# Reading an antibody interface with archaeal PurS

The starting design was an antibody Fv, a pair of heavy and light variable domains, set against the PurS protein of an archaeal phosphoribosylformylglycinamidine synthase. None of these binders was made or assayed; both structures and binding effects were predicted.

Target sequence: MKTYIQLMFNSEGAAPSEIKNQLLNMGFKATKGNYDFVFEWGKEKADINELIFFADKVHAALKNCEVLFNIETV

Starting design: VH: QVQLVQSGAEVKKPGSSVKVSCKASGYIFDNGINHWVRQAPGQGLEWMGEITTVFKRTDYNQRFKGRVTITADESTSTAYMELSSLRSEDTAVYYCARQWWINNERHVIWGQGTLVTVSS VL: DIVMTQTPLSLSVTPGQPASISCRSSQSLVDEGDINLLHWYLQKPGQSPQLLIYEASNRASGVPDRFSGSGSGTDFTLKISRVEAEDVGVYYCMQDFEVPHTFGQGTKLEIK

Backbone model:
């Protein structure tokens, strides 16, 4: 199971390199295509509480970066 | 300054388990990756596995075939590595290492190492 | 597993002279972001390893500028422009391109 994240940078927000560092520290890796980074869960399923917990952690890590993001878990 | 302080040396019998701790002291770091690496006497470095601090995502070297369990406790800033079904060839110094990114730089700090001796 | 091969395995150098260590990987270490995921560590006698160079060519914080790294893909080199007594130890290359992460065998550097 994987979570993809797409970033919409704000010129008044944190630099893209700072946001990259945050995502790398969380275990995301760079990817190509419609998304910028991917996180590998290492398991096939997660319940809704685990998915919300994951999203909350991404939000917390990026909350002071003034960046918009879209996540998709597949 | 951030330091990693590991638990003390241990002597174990074959078939038992050992659990090594690695506590971060000084500046608290919330994100990053904790690694475990071992070094048998006179040998090179062998990566055992890792855990991400935030999501607790683990990856293991399959050479250990499920004998290794890596955990972390954020409330105490401590990571743990447990190696089960010990054999004499598991005699080694076990290191923890903490990796993180800041200011576009990769940082890695290492604990002092923990000697685990496995003998009858 | 990615095999990391270092040459030479042992190196004896007169102080003030240059040293060069080669690391070759069994497959390319270039990631999706065009970054070489190859790192160099030094383990001084009786000490834990310390990071010297990350991503092939970037010096880690606090590492003297006499250390430099180069290379790409499968062939990498660590150079010391002028060896000092404090540089004695074992040098390892390491990849974190894929799991399991793997180290080279190490290159022991000694002073003549």
């Amino acid at each position: 199971m994987k979570t993809y994240i797409q970033l919409m940078f704000n010129s008044e927000g944190a630099a893209p390199s700072e946001i990259k560092n945050q995502l790398l520290n969380m275990g995301f890796k760079a990817t190509k295509g419609n998304y910028d980074f991917v996180f590998e869960w290492g398991k096939e399923k997660a319940d809704i509480n685990e998915l919300i917990f994951f999203a909350d952690k991404v939000h917390a890590a990026l909350k002071n970066c003034e960046v918009l993001f879209n996540i998709e878990t597949v | 300054q951030v330091q990693l302080v590991q638990s003390g040396a241990e002597v174990k019998k074959p078939g038992s388990s050992v659990k090594v701790s690695c506590k971060a002291s000084g500046y608290i770091f919330d994100n990053g990756i904790n690694h475990w690496v071992r070094q048998a006497p006179g040998q090179g470095l062998e990566w055992m596995g890792e855990i991400t601090t935030v999501f607790k995502r683990t990856d293991y070297n399959q050479r250990f075939k499920g004998r290794v369990t890596i955990t972390a406790d954020e409330s105490t800033s401590t990571a743990y590595m447990e190696l089960s079904s010990l054999r004499s060839e598991d005699t080694a110094v076990y290191y923890c290492a903490r990796q993180w990114w800041i200011n576009n730089e990769r940082h890695v700090i290492w604990g002092q190492g923990t000697l685990v001796t496995v003998s009858s | 597993d990615i095999v990391m091969t270092q040459t030479p395995l042992s190196l004896s150098v007169t102080p003030g002279q240059p040293a060069s260590i080669s690391c070759r990987s069994s497959q390319s270490l270039v990631d999706e972001g065009d970054i070489n995921l190859l790192h160099w560590y030094l383990q001084k006698p009786g000490q834990s390893p310390q990071l010297l160079i990350y991503e092939a060519s970037n010096r880690a914080s606090g590492v003297p500028d006499r250390f430099s790294g180069s290379g790409s893909g499968t062939d990498f080199t660590l150079k010391i422009s002028r060896v000092e007594a404090e540089d004695v130890g074992v040098y390892y290359c390491m990849q974190d391109f894929e799991v399991p992460h793997t180290f080279g065998q190490g290159t022991k550097l000694e002073i003549k």

Residues were numbered sequentially along each chain, without an antibody numbering scheme. The heavy chain supplied most of the initial interface. In CDR-H2, heavy F55 lay against target M26, F39, F54 and K57, heavy V54 leaned on target K57, and heavy R57 reached target F39, E40 and W41. Heavy N31 and G32 of CDR-H1 and heavy W101 of CDR-H3 gathered around the target helix bearing N25. In CDR-L1, light E32 rested on target K32.

## The CDR loops across the target's face

The first mutant, I to K at heavy position 102, was favored by the calculation and became the baseline, the running best against which the next mutant was judged. This CDR-H3 residue only grazed target N21 before and after, so contacts did not explain the gain. Lysine may have suited a position at the rim better than a hydrophobic side chain did.

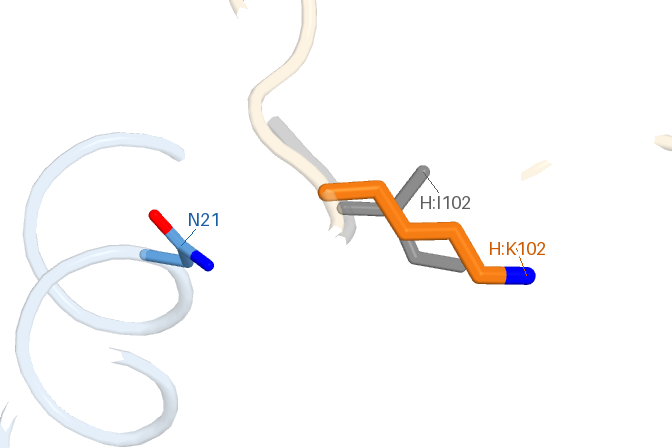
I to K at heavy position 102 beside target N21, with the old side chain gray, the new one orange and the target blue. Each close-up shows one of several predicted models, with close polar atoms joined by dashes; the text follows the consensus of the predictions, so the two can differ.

Pairing F to L at heavy position 55 with E to F at light position 32 was computed to be neutral, and the baseline stood. Leucine kept the ring's partners, target M26, F39, F54 and K57, as another hydrophobic residue might. Light F32 covered target T31 and K32, whereas the baseline glutamate rested on T31. New hydrogen bonds between heavy N31 and target Q22 brought no net advantage.

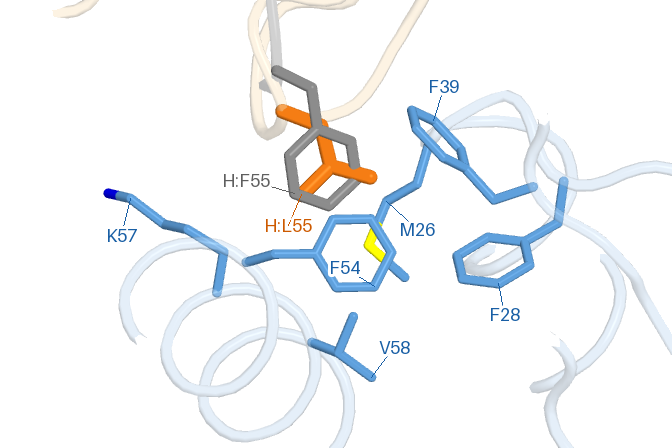
F to L at heavy position 55 among target M26, F39, F54 and K57.

V to R at light position 99 made no appreciable difference to the calculation and was not kept. The CDR-L3 valine had no steady partner, and the longer arginine only brushed target E40. Light E32 gained a salt bridge to target K2, but heavy R57 lost its hydrogen bond to the target E40 backbone, so the changes may have cancelled.

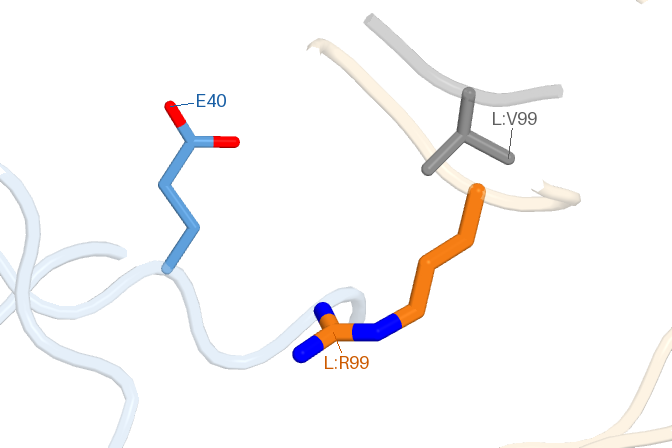
V to R at light position 99 near target E40.

## Around the N25 helix and the F39 strand

The calculation disfavored G to M at heavy position 32 combined with D to T at light position 34, and both were dropped. Glycine had shared a backbone hydrogen bond with target N25, which methionine merely skimmed. Uncharged threonine could not keep the aspartate's salt bridge to target K32. Either edit, or both, could have caused the decline.

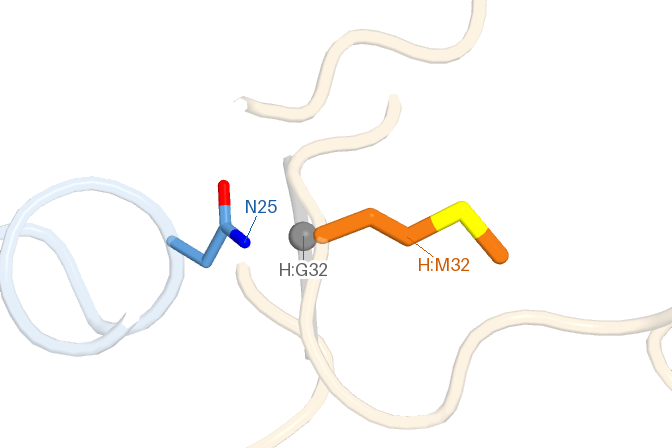
G to M at heavy position 32 beside target N25.

G to S at heavy position 32, together with R to K at heavy position 57, was computed to be favorable, and both entered the baseline. Serine gave up the backbone hydrogen bond to target N25. Lysine still lay against target F39 and W41 but lacked arginine's hydrogen bonds to the target E40 and W41 backbone. These losses offered no explanation for the gain, and neither edit could be credited alone.

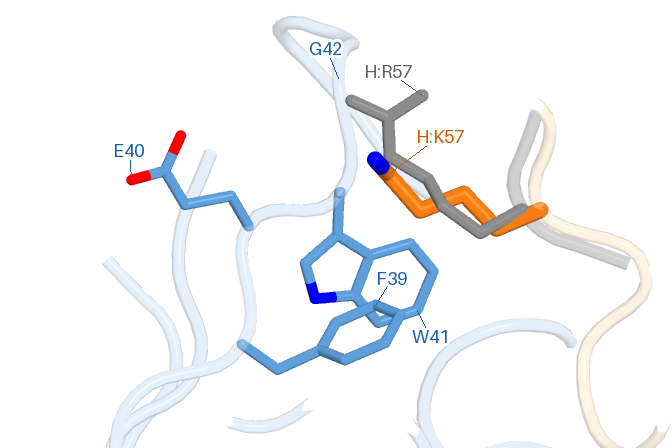
R to K at heavy position 57 beside target F39, E40 and W41.

N to L at heavy position 104 was computed to be unfavorable and was set aside. In CDR-H3, asparagine had hardly touched target S17 and N21, while leucine settled against target S17 and K20 and made a backbone hydrogen bond to N21. Contact increased, but this polar stretch of helix was perhaps a poor partner for a hydrocarbon side chain.

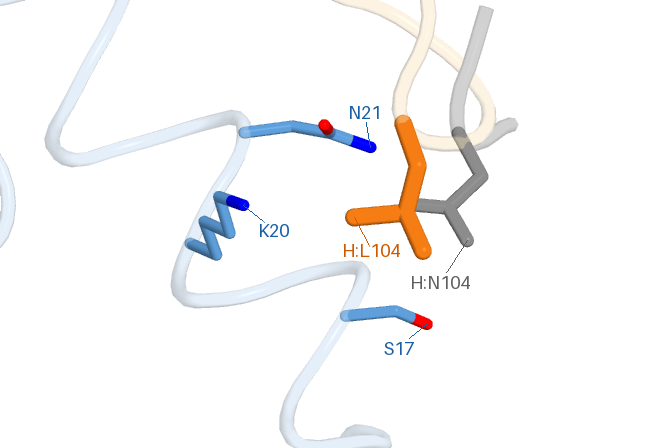
N to L at heavy position 104 near target S17, K20 and N21.

A mutant joining K to S at heavy position 102 with N to L at heavy position 104 was strongly disfavored by the calculation, leaving the baseline unchanged. Serine grazed target N21 as lysine had, and leucine rested on target S17. Because the leucine alone had cost less, the comparison suggested that heavy K102 mattered despite its sparse contact.

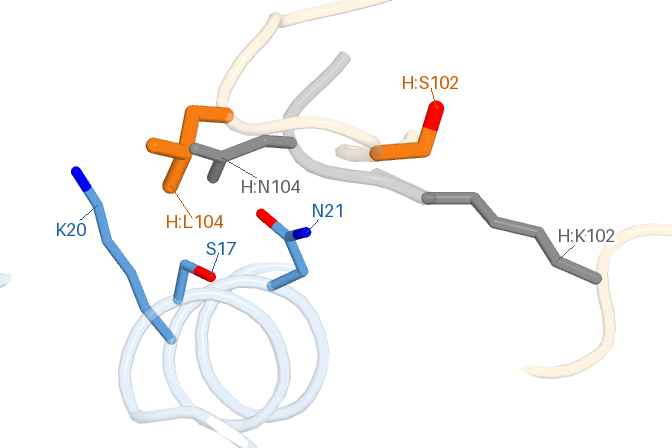
K to S at heavy position 102 and N to L at heavy position 104, with target S17, K20 and N21.

## The surface around target M26

T to I at heavy position 52 was favored by the calculation and carried forward. Threonine had scarcely reached target M26, whereas isoleucine packed against both M26 and F39. Exchanging a hydroxyl for a larger hydrocarbon branch probably extended the hydrophobic cluster around heavy F55. CDR-L1 also gained polar contacts with target K2, A30 and T31, although similar ones had appeared in mutants that brought no improvement.

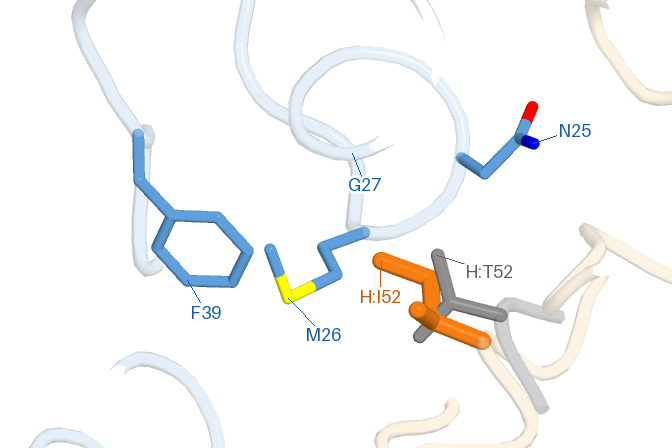
T to I at heavy position 52 beside target M26 and F39.

Combining F to E at heavy position 55 with W to N at heavy position 100 was computed to be highly unfavorable, and neither was kept. In the baseline, phenylalanine sat among target M26, F39, F54 and K57, and tryptophan brushed target N25. The mutant could not be placed reliably, so its contacts were unknown. A charge facing a hydrophobic patch was a plausible cause, but losing the tryptophan may also have mattered.

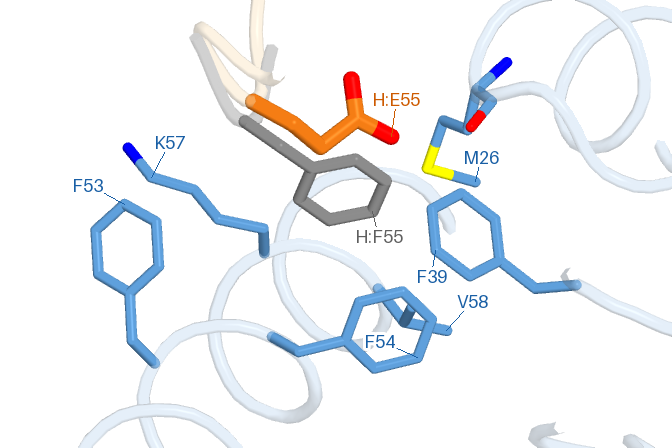
F to E at heavy position 55, overlaid on the baseline's pose, with target M26, F39, F54 and K57.

I to N at heavy position 33 was disfavored by the calculation and discarded. This CDR-H1 isoleucine had lightly touched target L24, N25 and G27, while asparagine held no lasting contact. Heavy N31 also lost its backbone hydrogen bond to target N25, and heavy I52 came away from target F39. Heavy I33 may therefore have helped position its neighbors.

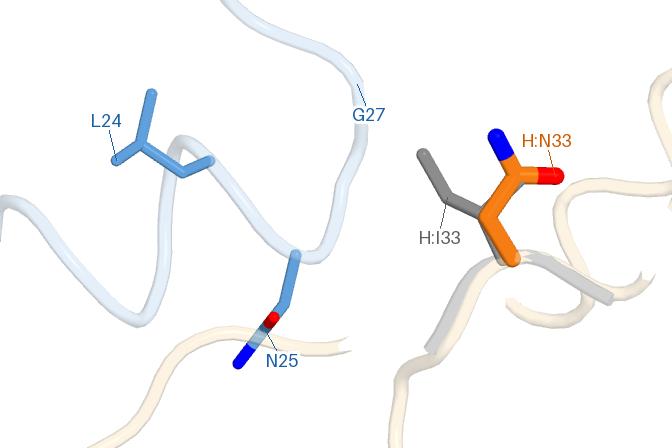
I to N at heavy position 33 near target L24, N25 and G27.

## From target N25 into the K29–K32 loop

For D to F at light position 34, the calculation showed no preference, so aspartate stayed. It had packed against target K32 and formed a salt bridge there, whereas phenylalanine found no stable partner. Nearby light chain contacts with target K2 and A30 disappeared too. The contacts did not explain why these losses cost so little.

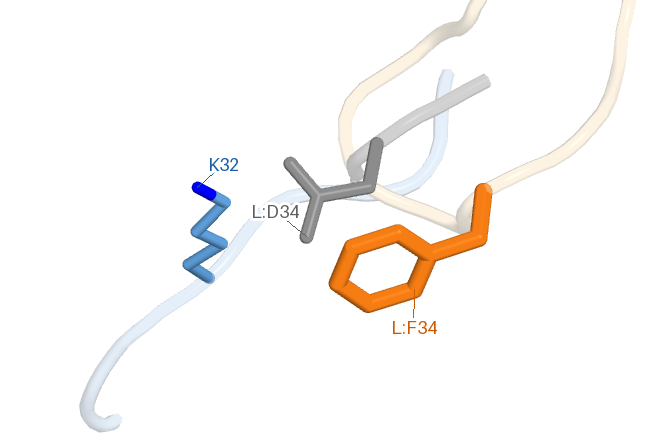
D to F at light position 34 near target K32.

S to H at heavy position 32 was computed to be neutral, and the baseline kept serine. Both residues only skimmed target N25, so the larger ring appeared to be accommodated without adding a useful interaction.

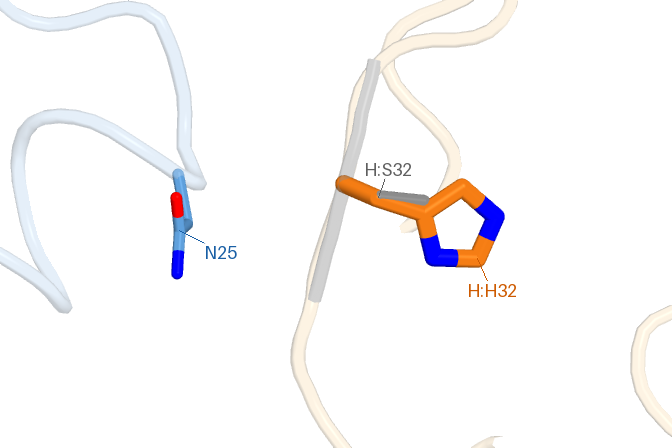
S to H at heavy position 32 beside target N25.

The calculation favored L to D at light position 37 together with V to R at light position 99, and this mutant became the baseline. In CDR-L1, leucine had simply leaned on target K29, while aspartate met its positive charge in a salt bridge. Arginine hydrogen-bonded to the target E40 backbone, where valine had made no steady contact. Since arginine alone had been neutral, aspartate was the likelier contributor, though the baseline had since changed and the edits may have cooperated.

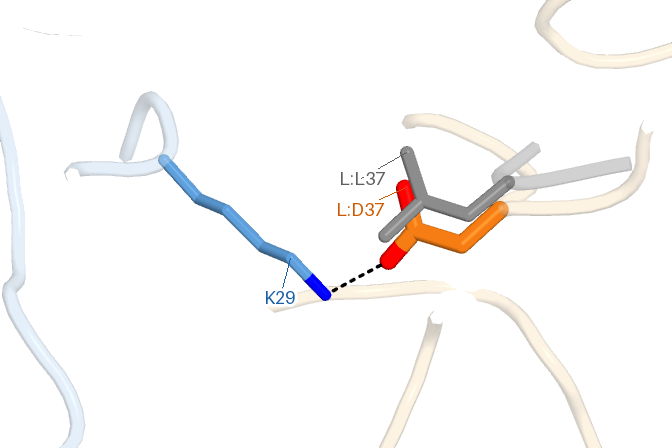
L to D at light position 37 beside target K29.

## The heavy chain against the target's helices

V to F at heavy position 54 was computed to be unfavorable and was not adopted. The ring retained valine's contacts with target M26 and K57 and reached target A61, and a backbone hydrogen bond to target K57 appeared. However, heavy N31 no longer packed against target N25. The added bulk may have shifted the neighboring loop.

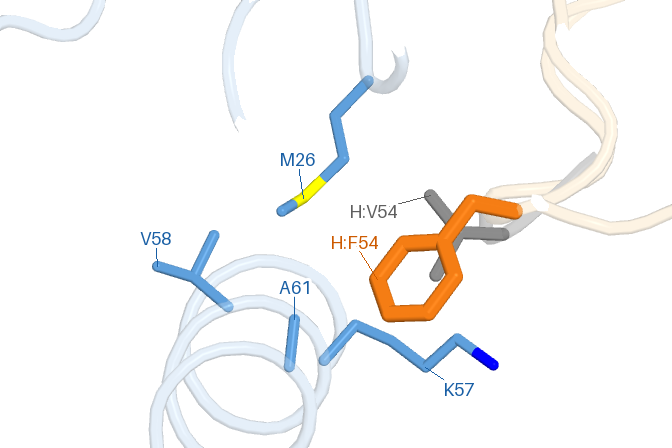
V to F at heavy position 54 among target M26, K57, V58 and A61.

S to T at heavy position 32 was neither favored nor disfavored by the calculation, and serine remained. Threonine made the same glancing contact with target N25. As with histidine, extra size seemed to offer nothing here.

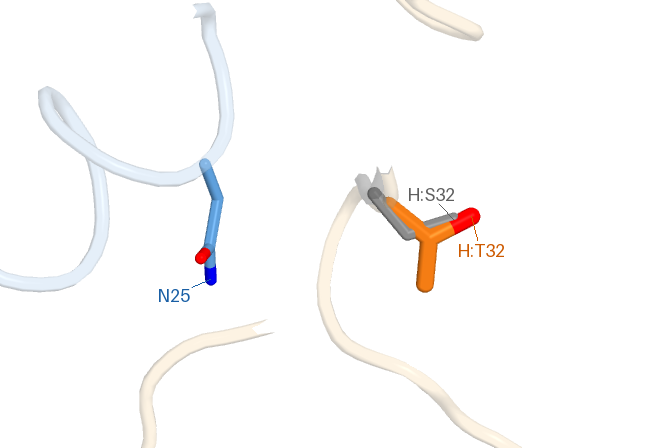
S to T at heavy position 32 beside target N25.

The mutant carrying I to S at heavy position 52 and N to Q at heavy position 104 was strongly disfavored by the calculation and dropped. Serine lost target F39 and barely reached M26. Glutamine rested on target S17, replacing asparagine's faint contacts along that helix, and heavy N31 lost its packing on target N25. Thinning the hydrophobic cluster was a likely cause, given the earlier gain from isoleucine, but the edits were not separated.

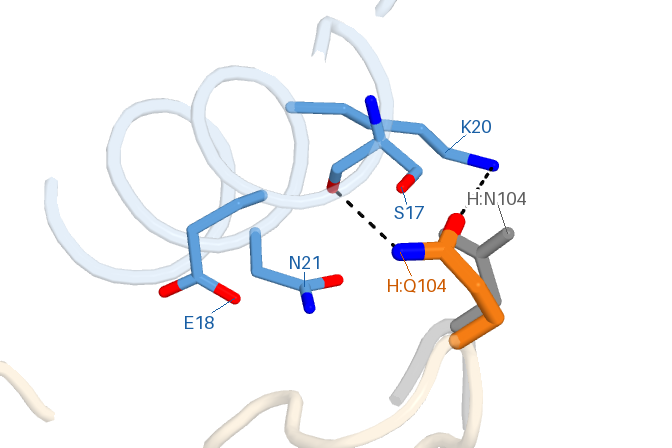
N to Q at heavy position 104 near target S17, K20 and N21.

F to W at heavy position 55 was computed to be highly unfavorable, so phenylalanine stayed. Tryptophan kept target M26, F39, F54 and K57 and added a hydrogen bond to the M26 backbone, but lost target V58. Heavy I52 parted from target F39, heavy V54 from target K57, and light R99 lost its bond to target E40. The indole was probably too large to fit without unsettling the surrounding interface.

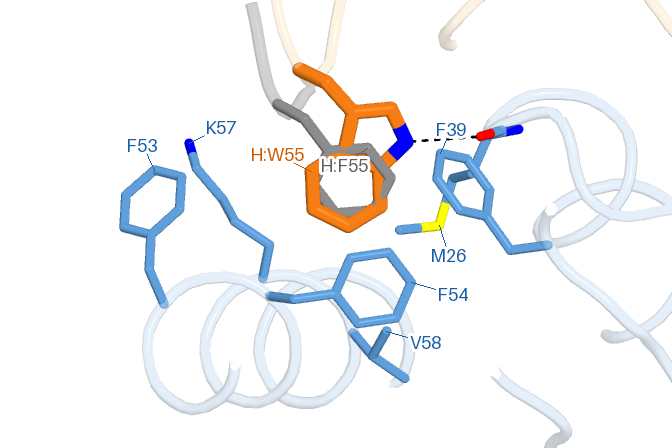
F to W at heavy position 55 among target M26, F39, F54, K57 and V58.

## The whole interface

The best design overall was the baseline established by L to D at light position 37 and V to R at light position 99. Its heavy chain carried G to S at position 32, T to I at position 52, R to K at position 57 and I to K at position 102. The calculation strongly favored it over the start, and its interface was predicted with confidence.

Final design: VH: QVQLVQSGAEVKKPGSSVKVSCKASGYIFDNSINHWVRQAPGQGLEWMGEIITVFKKTDYNQRFKGRVTITADESTSTAYMELSSLRSEDTAVYYCARQWWKNNERHVIWGQGTLVTVSS VL: DIVMTQTPLSLSVTPGQPASISCRSSQSLVDEGDINDLHWYLQKPGQSPQLLIYEASNRASGVPDRFSGSGSGTDFTLKISRVEAEDVGVYYCMQDFERPHTFGQGTKLEIK

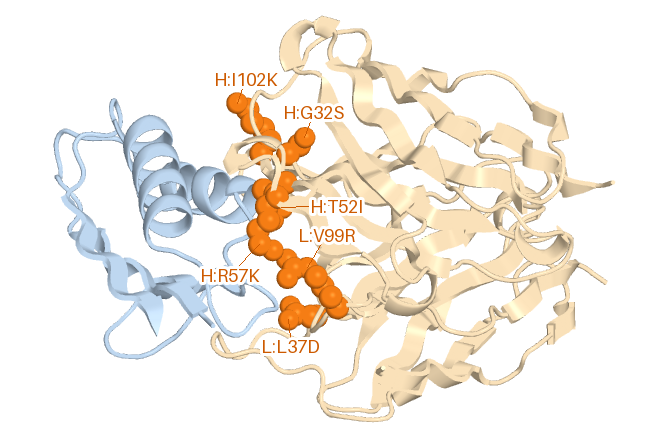
The final complex, with the target pale blue, the binder pale orange and side chains that differ from the start as orange spheres.

The predictions favored well-sized hydrophobic side chains against target M26 and its surroundings: isoleucine at heavy 52, valine at heavy 54 and phenylalanine at heavy 55, where leucine was tolerated in a paired mutant. Heavy K57 covered target F39 and W41, while heavy N31 and W101 held the target's N25 helix. Isoleucine at heavy 33 and lysine at heavy 102 were preferred despite little direct contact.

On the light chain, the favored design matched acidic residues to target lysines: light D37 to K29, light E32 to K2 and light D34 to K32, although the latter two acids appeared replaceable. Light R99 bonded to the target E40 backbone.

The predictions argued against extra bulk at heavy 54 or 55, asparagine at heavy 33 and leucine at heavy 104. Paired edits also cast doubt on a small polar residue at heavy 52 and a negative charge at heavy 55. An added contact was not enough by itself, particularly when neighboring residues lost theirs.